# Swapping side chains on a minibinder for a DUF1292 protein

The starting design was a 69-residue minibinder with three helices, the first and third lying against its target, a DUF1292 domain-containing protein from Eubacteriales. All structures here were generated by a model, and all binding effects were predicted from them rather than measured.

Target sequence: MLSKLAKNQYVKLVKEDENKGKEVEYGVVLHEHDNKYDIMSIGFENKNGVFLGYPTEVNNLVQTYTTEDAMFYEVKEDEVRRKMNIWLEKNCGK

Starting design: MTVRDVIKMMIRNILGYAKRRFDTKHGKVKAVIAFIERKLAEADTTPDSDKAALVALSIEALASLKSLN

Predicted structure:
């Protein structure tokens, strides 16, 4: 679990929601200032661990976080791209 | 990295998948690939502040890929 993020870092965000349970998001840190981070969303995993596609809307595309807003883990770009390709195979590959 | 850079990465990933999965000798596949390449090029002339236009490029690229099913 990360206590500090860096610009250009790919991150996994784990959030707990009282009503929906554990939510997982993947993003990239675009900007850092004053211990806040602007993170662009690039995908989600639902409660069953299934990766949910590409962002399809502008609202909340980039959000500002502190490290207290979620549990943050480093991921490699290659891991994120692998998940995106698995999604493409399932949804576009027939 | 900017919003544009991330959108370009997404479009390049869609393009690479299309080239690997489908027979690129087919006319319909060639047309889809050309369309996606055009969306990638449009990202370079789209202001980074115009997030809606950037997201639309990736949506259009993905929709074009889906048309091959």
């Amino acid at each position: 679990m990360l206590s500090k993020l860096a610009k250009n870092q790919y991150v996994k965000l784990v959030k707990e929601d009282e009503n929906k349970g554990k939510e997982v998001e993947y993003g990239v840190v675009l900007h850092e200032h004053d211990n806040k981070y602007d993170i662009m969303s690039i995908g989600f995993e639902n409660k069953n661990g299934v990766f949910l596609g590409y962002p399809t809307e502008v609202n909340n595309l980039v959000q500002t976080y502190t490290t207290e807003d979620a549990m943050f883990y480093e991921v490699k770009e290659d891991e994120v791209r692998r998940k995106m390709n698995i999604w493409l195979e399932k949804n576009c590959g027939k | 990295m900017t919003v544009r850079d991330v959108i370009k990465m997404m479009i390049r990933n869609i393009l690479g998948y299309a080239k690997r999965r489908f027979d690129t000798k087919h006319g319909k596949v060639k047309a889809v690939i050309a369309f996606i390449e055009r969306k990638l090029a449009e990202a370079d002339t789209t202001p980074d502040s115009d997030k809606a236009a950037l997201v639309a490029l990736s949506i259009e690229a993905l929709a074009s890929l889906k048309s091959l099913n």

Along helix 1, the binder's Val3, Val6 and Ile7 gathered around target Met40, while its Met10 and Ile14 met target Tyr54. Binder Asn13 hydrogen-bonded to target Tyr54 and Asn85, and binder Tyr17 lay against target Leu88 and Glu89. Helix 3 ran past the target's Val58, Thr56, Trp87 and Cys92.

## Round 1: V6W

Benchmarked against the starting design, V6W ranked lower for predicted binding. The binder's Val6, in helix 1, had nestled against target Val28 and Met40. With tryptophan, the model found no reliable placement, suggesting that the double ring was too bulky for this patch.

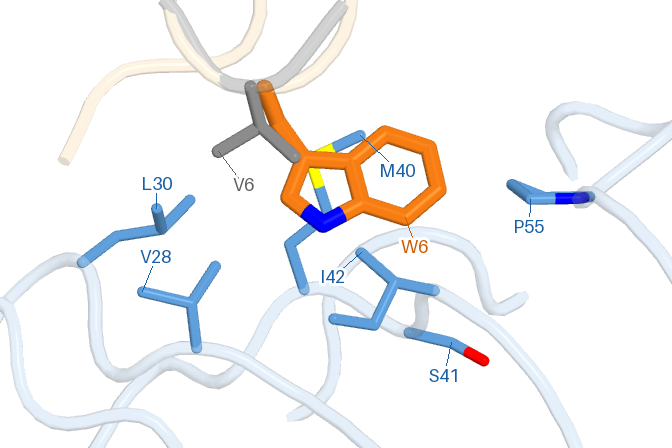
V6W laid onto the earlier pose near target Val28, Leu30 and Met40, with the old side chain gray, the new one orange and target residues blue. Only one of the repeated predictions is pictured each time, with dashes for its possible hydrogen bonds; some don't hold up in repeat predictions, and the text doesn't count them.

## Round 2: I14R

Scored against the starting design, I14R was judged far worse in predicted binding. Ile14 in the binder's first helix had rested on target Tyr54, and the arginine variant could not be positioned with confidence. A charged group is probably a poor substitute in that greasy contact.

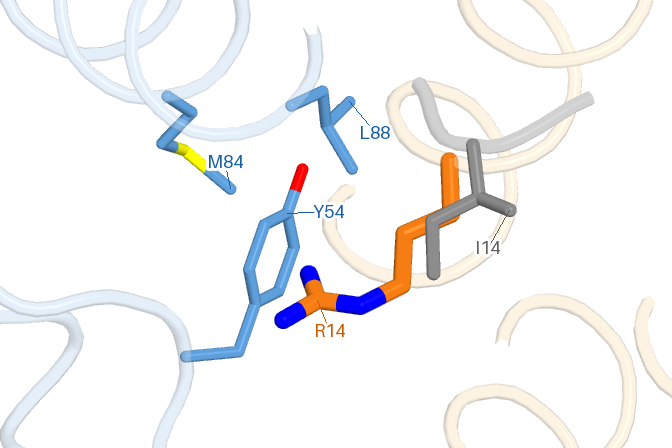
I14R laid onto the earlier pose, with target Tyr54, Met84 and Leu88.

## Round 3: V6F

When V6F was introduced into the starting design, predicted binding declined. Phenylalanine kept the position hydrophobic, but the modelled complex became uncertain. Taken with the tryptophan result, this suggests that the space beside target Val28 and Met40 suits a compact side chain.

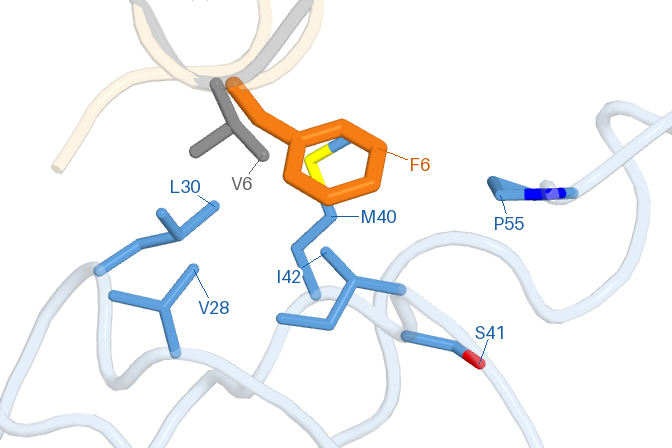
V6F overlaid on the earlier pose beside target Val28, Leu30 and Met40.

## Round 4: K19E

Set against the starting design, K19E ranked far higher for predicted binding. Neither lysine nor glutamate at this helix 1 position kept in contact with the target. Elsewhere, binder Leu62 gained a contact with target Tyr54, and binder Asn69 stopped packing against target Cys92.

Those shifts do not readily explain so large a gain. One possibility is that a negative charge eased repulsion within a helix rich in lysine and arginine. K19E was carried forward into the best design so far.

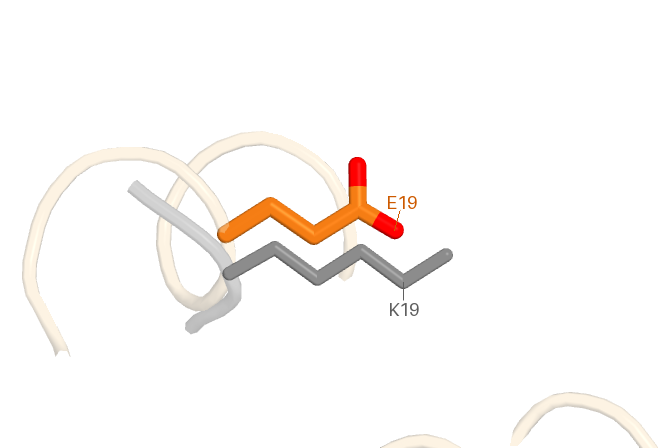
K19E on the binder, with no target residue close enough to draw.

## Round 5: N69Y

Compared with the best design so far, N69Y was judged far worse in computed binding. Asn69, at the binder's tail, had hydrogen-bonded to the backbone of target Cys92 and touched target Gly93 and Lys94. Tyrosine leaned on Cys92 and Gly93 without that bond, and its ring apparently could not make up for the lost polar anchor.

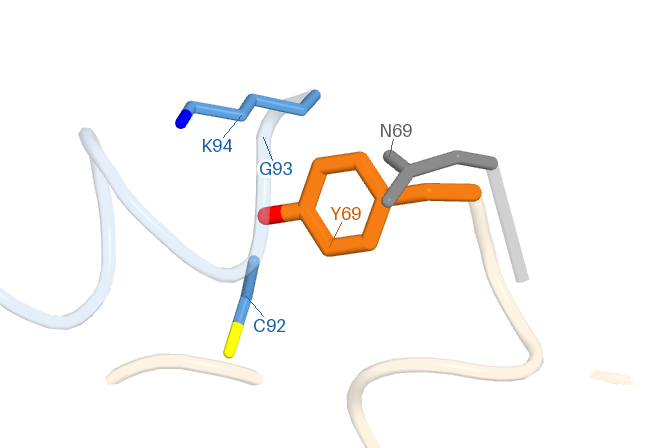
N69Y beside target Cys92, Gly93 and Lys94.

## Round 6: V55Y

When V55Y went into the best design so far, predicted binding fell sharply. The helix 3 valine had sat against target Thr56 and Val58, whereas tyrosine only grazed Thr56. Distant contacts went too, including binder Met9 against target Met84 and the hydrogen bond from binder Asn13 to target Tyr54. The larger ring may have nudged the whole binder out of place.

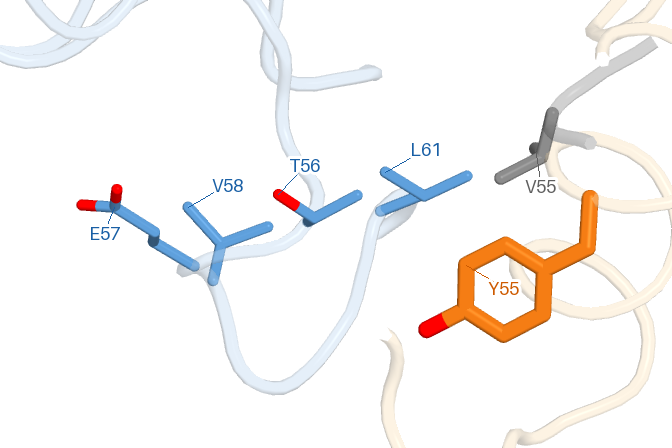
V55Y with target Thr56, Glu57, Val58 and Leu61.

## Round 7: Y17R

Benchmarked against the best design so far, Y17R ranked far lower for predicted binding. Tyr17 on binder helix 1 had covered target Leu88 and Glu89. Arginine might seem a natural partner for that glutamate, but no dependable binding arrangement emerged, hinting that the ring's broad surface mattered more than an opposite charge.

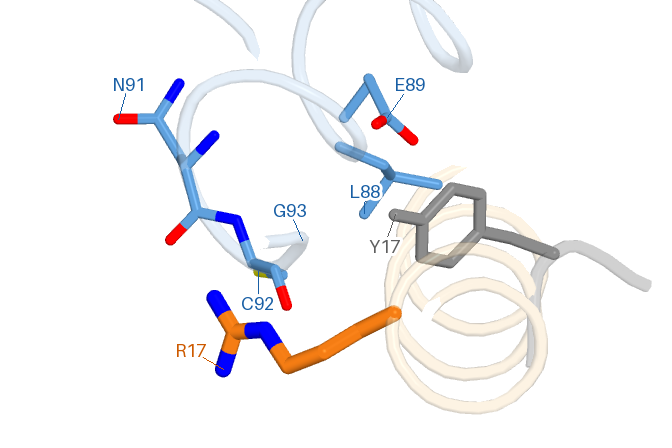
Y17R laid onto the earlier pose near target Leu88, Glu89 and Gly93.

## Round 8: Y17M

Y17M was scored against the best design so far, and its predicted binding was much worse. Methionine could in principle offer target Leu88 a hydrophobic partner, yet the model was unsure where this variant sat. A flexible chain seems a poor stand-in for tyrosine's flat, rigid ring.

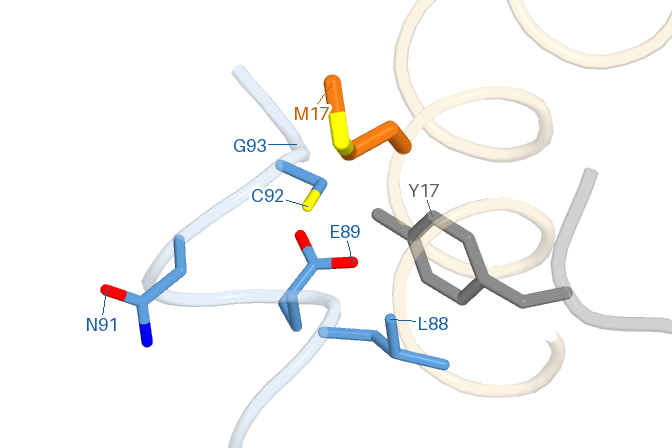
Y17M overlaid on the earlier pose, with target Leu88, Glu89 and Cys92.

## Round 9: I14W

With I14W in the best design so far, modelled binding dropped steeply. Isoleucine's contact with target Tyr54 gave way to an uncertain complex. Since both arginine and tryptophan fared badly here, size and shape probably matter as well as hydrophobicity.

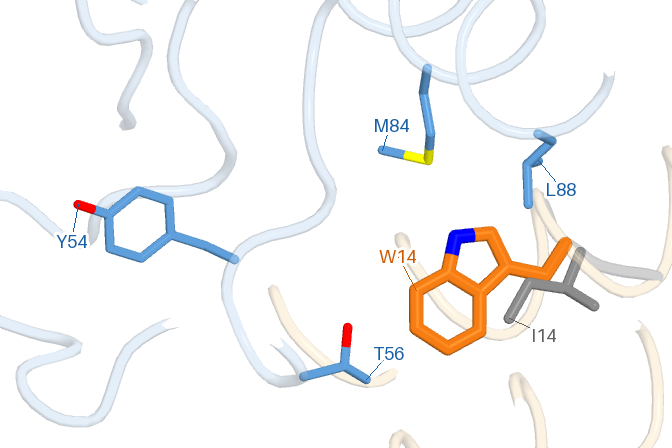
I14W among target Tyr54, Thr56, Met84 and Leu88.

## Round 10: L62W

Next to the best design so far, L62W ranked much lower for predicted binding. The helix 3 leucine had bridged target Tyr54 and Trp87. Tryptophan kept Trp87 but traded Tyr54 for target Cys92, while binder Lys66 lost its own contact with Cys92 and binder Asn69 left target Lys94. The big ring may have displaced the end of the binder.

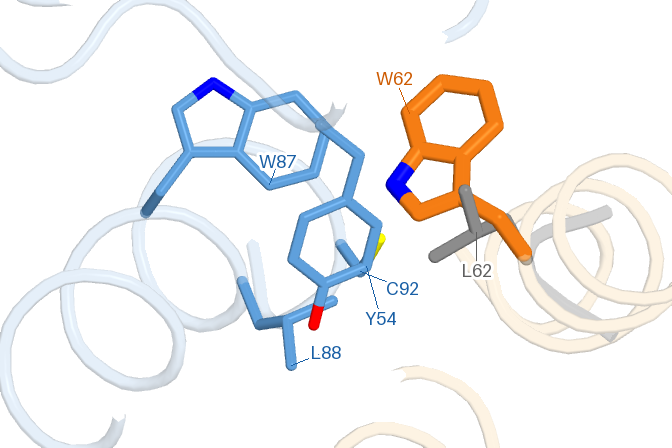
L62W with target Tyr54, Trp87, Leu88 and Cys92.

## Round 11: V3F

Weighed against the best design so far, V3F was judged far worse in predicted binding. Val3, at the start of binder helix 1, had touched target Met40, and the phenylalanine variant had no trustworthy placement. As at binder position 6, a ring may simply have been too much to fit.

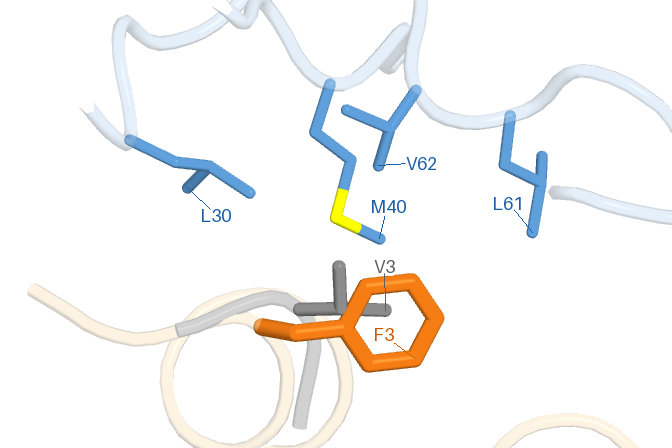
V3F near target Leu30, Met40, Leu61 and Val62.

## Round 12: Y17L

When Y17L was introduced into the best design so far, predicted binding declined heavily. Tyrosine's fit against target Leu88 and Glu89 was again replaced by an unreliable model. Leucine, like methionine, is greasy, so that property alone appears insufficient here.

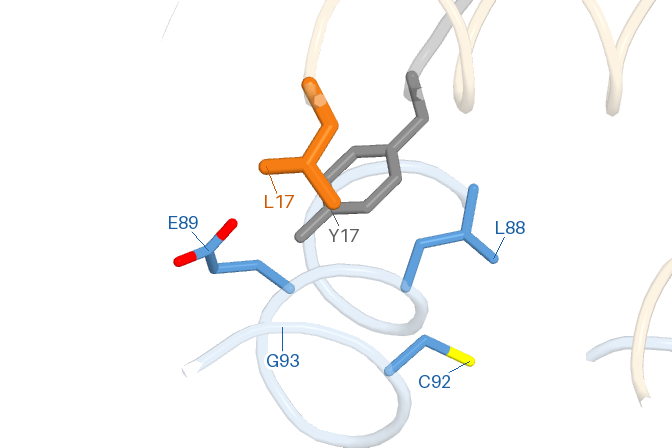
Y17L laid onto the earlier pose beside target Leu88, Glu89, Cys92 and Gly93.

## Round 13: V3M

Benchmarked against the best design so far, V3M ranked far lower for computed binding. Methionine kept valine's contact with target Met40 and also reached target Leu61, while binder Asn69 gained a hydrogen bond to the backbone of target Lys94. These contacts do not explain the drop, although both swaps at position 3 fit a preference for a small side chain.

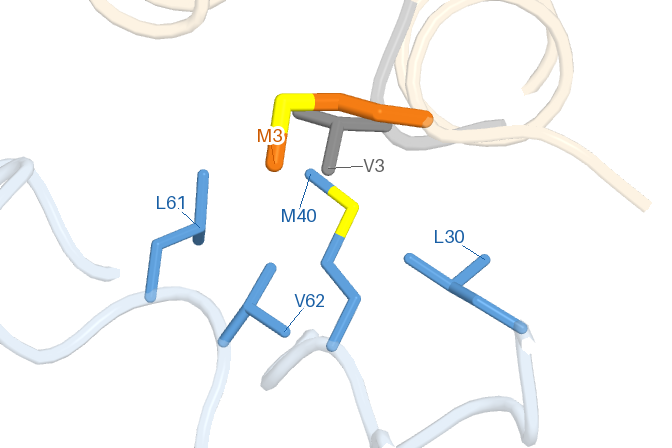
V3M with target Leu30, Met40, Leu61 and Val62.

## Round 14: F35E

F35E was scored against the best design so far, and its predicted binding was better. This helix 2 position had no lasting contact with the target before or after, so the interface offers no explanation. Glutamate might pair with the binder's own Arg38 or Lys39, a turn along the helix. F35E was kept alongside K19E.

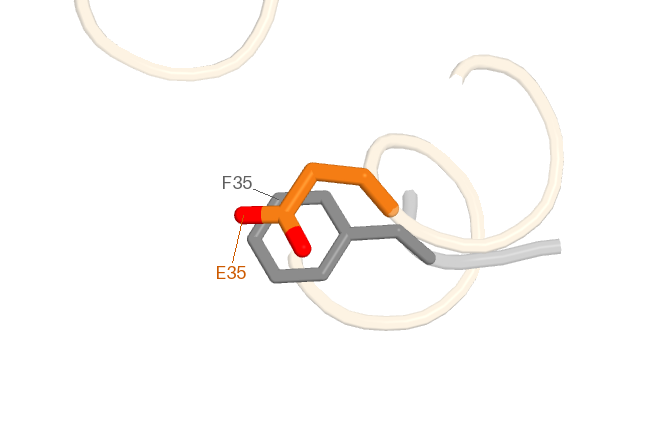
F35E on the binder, with no target residue near enough to show.

## Round 15: L57K

When L57K was added to the best design so far, predicted binding improved. Neither side chain at this helix 3 position steadily touched the target, but the interface rearranged. Binder Arg21 formed a salt bridge with target Glu89, and binder Val55 met target Tyr54. The binder's Ala56 picked up target Thr56 as its Val55 and Ile59 let go of it, and its Met9 left target Arg81.

The gain may have come indirectly from this reseating. L57K was carried forward with K19E and F35E.

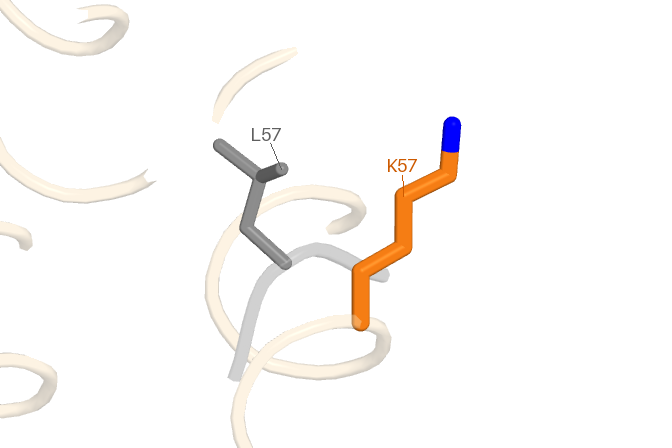
L57K with the old binder laid onto the new pose and no target residue close enough to draw.

## Round 16: I59M

Set against the best design so far, I59M ranked far lower for predicted binding. The helix 3 isoleucine now lay against target Tyr54 and Trp87. Methionine kept both and added target Thr56, and binder Asn69 gained a contact with target Lys94. The contacts leave the loss unexplained, though a branched, less flexible side chain may sit better against these rings.

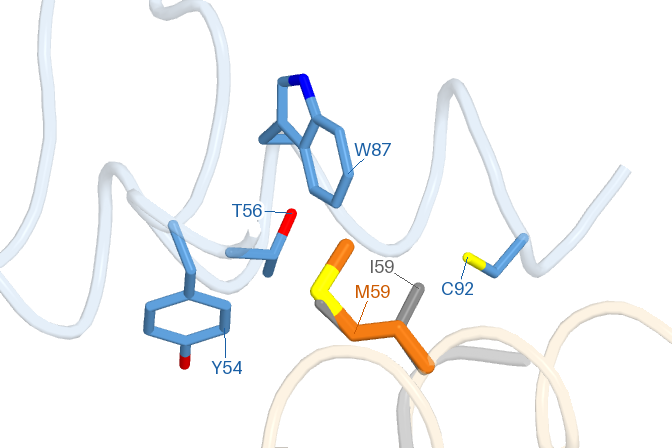
I59M beside target Tyr54, Thr56, Trp87 and Cys92.

## Round 17: M10V

Scored against the best design so far, M10V was judged about equivalent in predicted binding. From the middle of helix 1, methionine had reached target Ile42, Tyr54, Pro55 and Met84, of which valine kept only Tyr54 and Met84. The binder's Asn13 and Ile14 also lost their links to target Tyr54, and its Ala56 left target Thr56. Why this cost so little is unclear, but perhaps the retained contacts were the important ones. Met10 stayed.

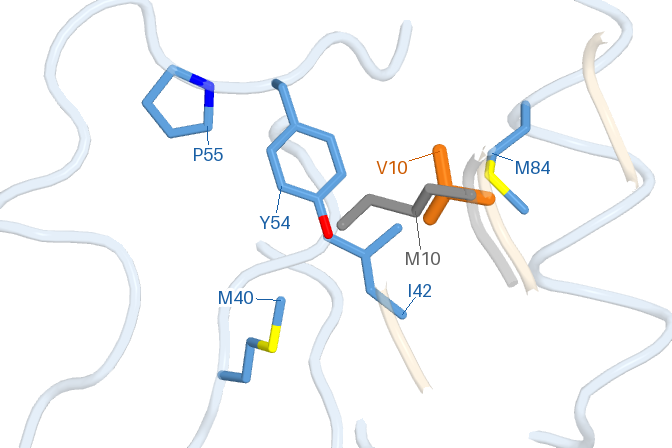
M10V among target Ile42, Tyr54, Pro55 and Met84.

## Round 18: Y17R

When Y17R was introduced into the best design so far, now carrying F35E and L57K, predicted binding fell sharply again. Here tyrosine had hydrogen-bonded to target Glu89 as well as resting on it and on target Leu88. Arginine once more left the binder's placement in doubt, suggesting that the intervening swaps had not eased its reliance on tyrosine.

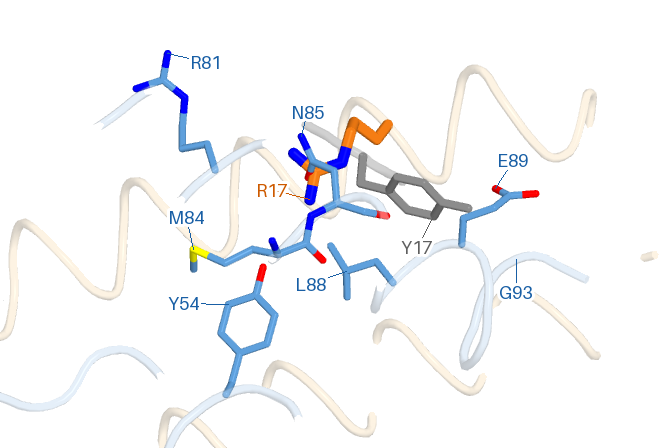
Y17R overlaid on the earlier pose near target Asn85, Leu88 and Glu89.

## Round 19: S49F

Benchmarked against the best design so far, S49F ranked about equally for predicted binding. Serine at the start of helix 3 had only brushed target Val58, and phenylalanine made fuller contact with it. At the rim of the interface, that contact may have been worth little. The swap was not kept.

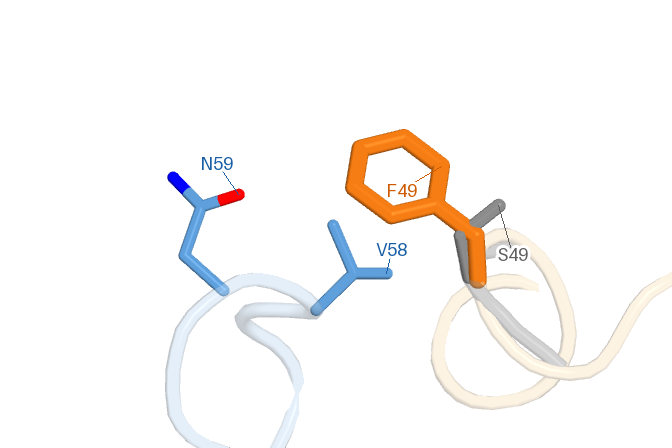
S49F beside target Val58 and Asn59.

## The final design: K19E, F35E and L57K

The overall best design ranked far above the start for predicted binding, and its interface was modelled with confidence. None of its three swaps made steady contact with the target.

Final design: MTVRDVIKMMIRNILGYAERRFDTKHGKVKAVIAEIERKLAEADTTPDSDKAALVAKSIEALASLKSLN

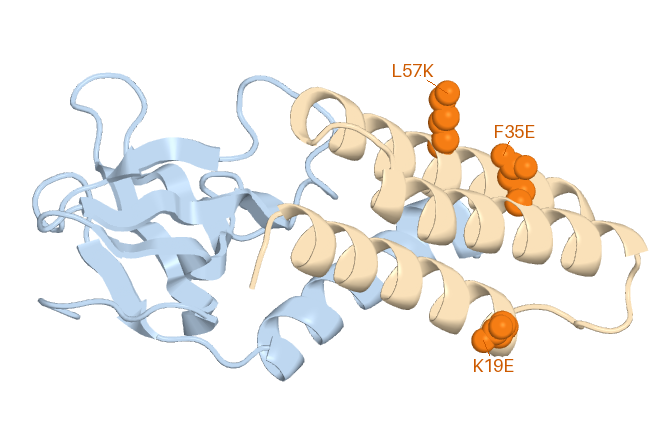
The whole final complex, with the target pale blue, the binder pale orange and the side chains changed by K19E, F35E and L57K as orange spheres.

## What this target wants from a binder

The predictions favor a first helix with compact valines at positions 3 and 6 and isoleucine at 7, all around target Met40. Target Tyr54 is best surrounded by modest aliphatic side chains: the binder's Ile14, Val55 and Ile59, plus either methionine or valine at 10. Binder Ile59 also meets target Trp87, with binder Leu62 nearby against target Cys92.

Against target Leu88 and Glu89, the predictions strongly favor tyrosine at binder position 17 over arginine, methionine or leucine. Polar contacts complete the modelled interface: binder Asn13 with target Tyr54 and Asn85, binder Arg21 with target Glu89, and binder Lys66 and Asn69 with the target's backbone at Asn91 and Gly93. Of those four binder residues, only Asn69 was tested by a swap.

The predictions argue against enlarging binder positions 3, 6, 14, 55, 62 or 69, or putting methionine at 59, even when new contacts appear. They favor preserving that binding face and placing charged residues away from it, as with glutamate at 19 and 35 and lysine at 57.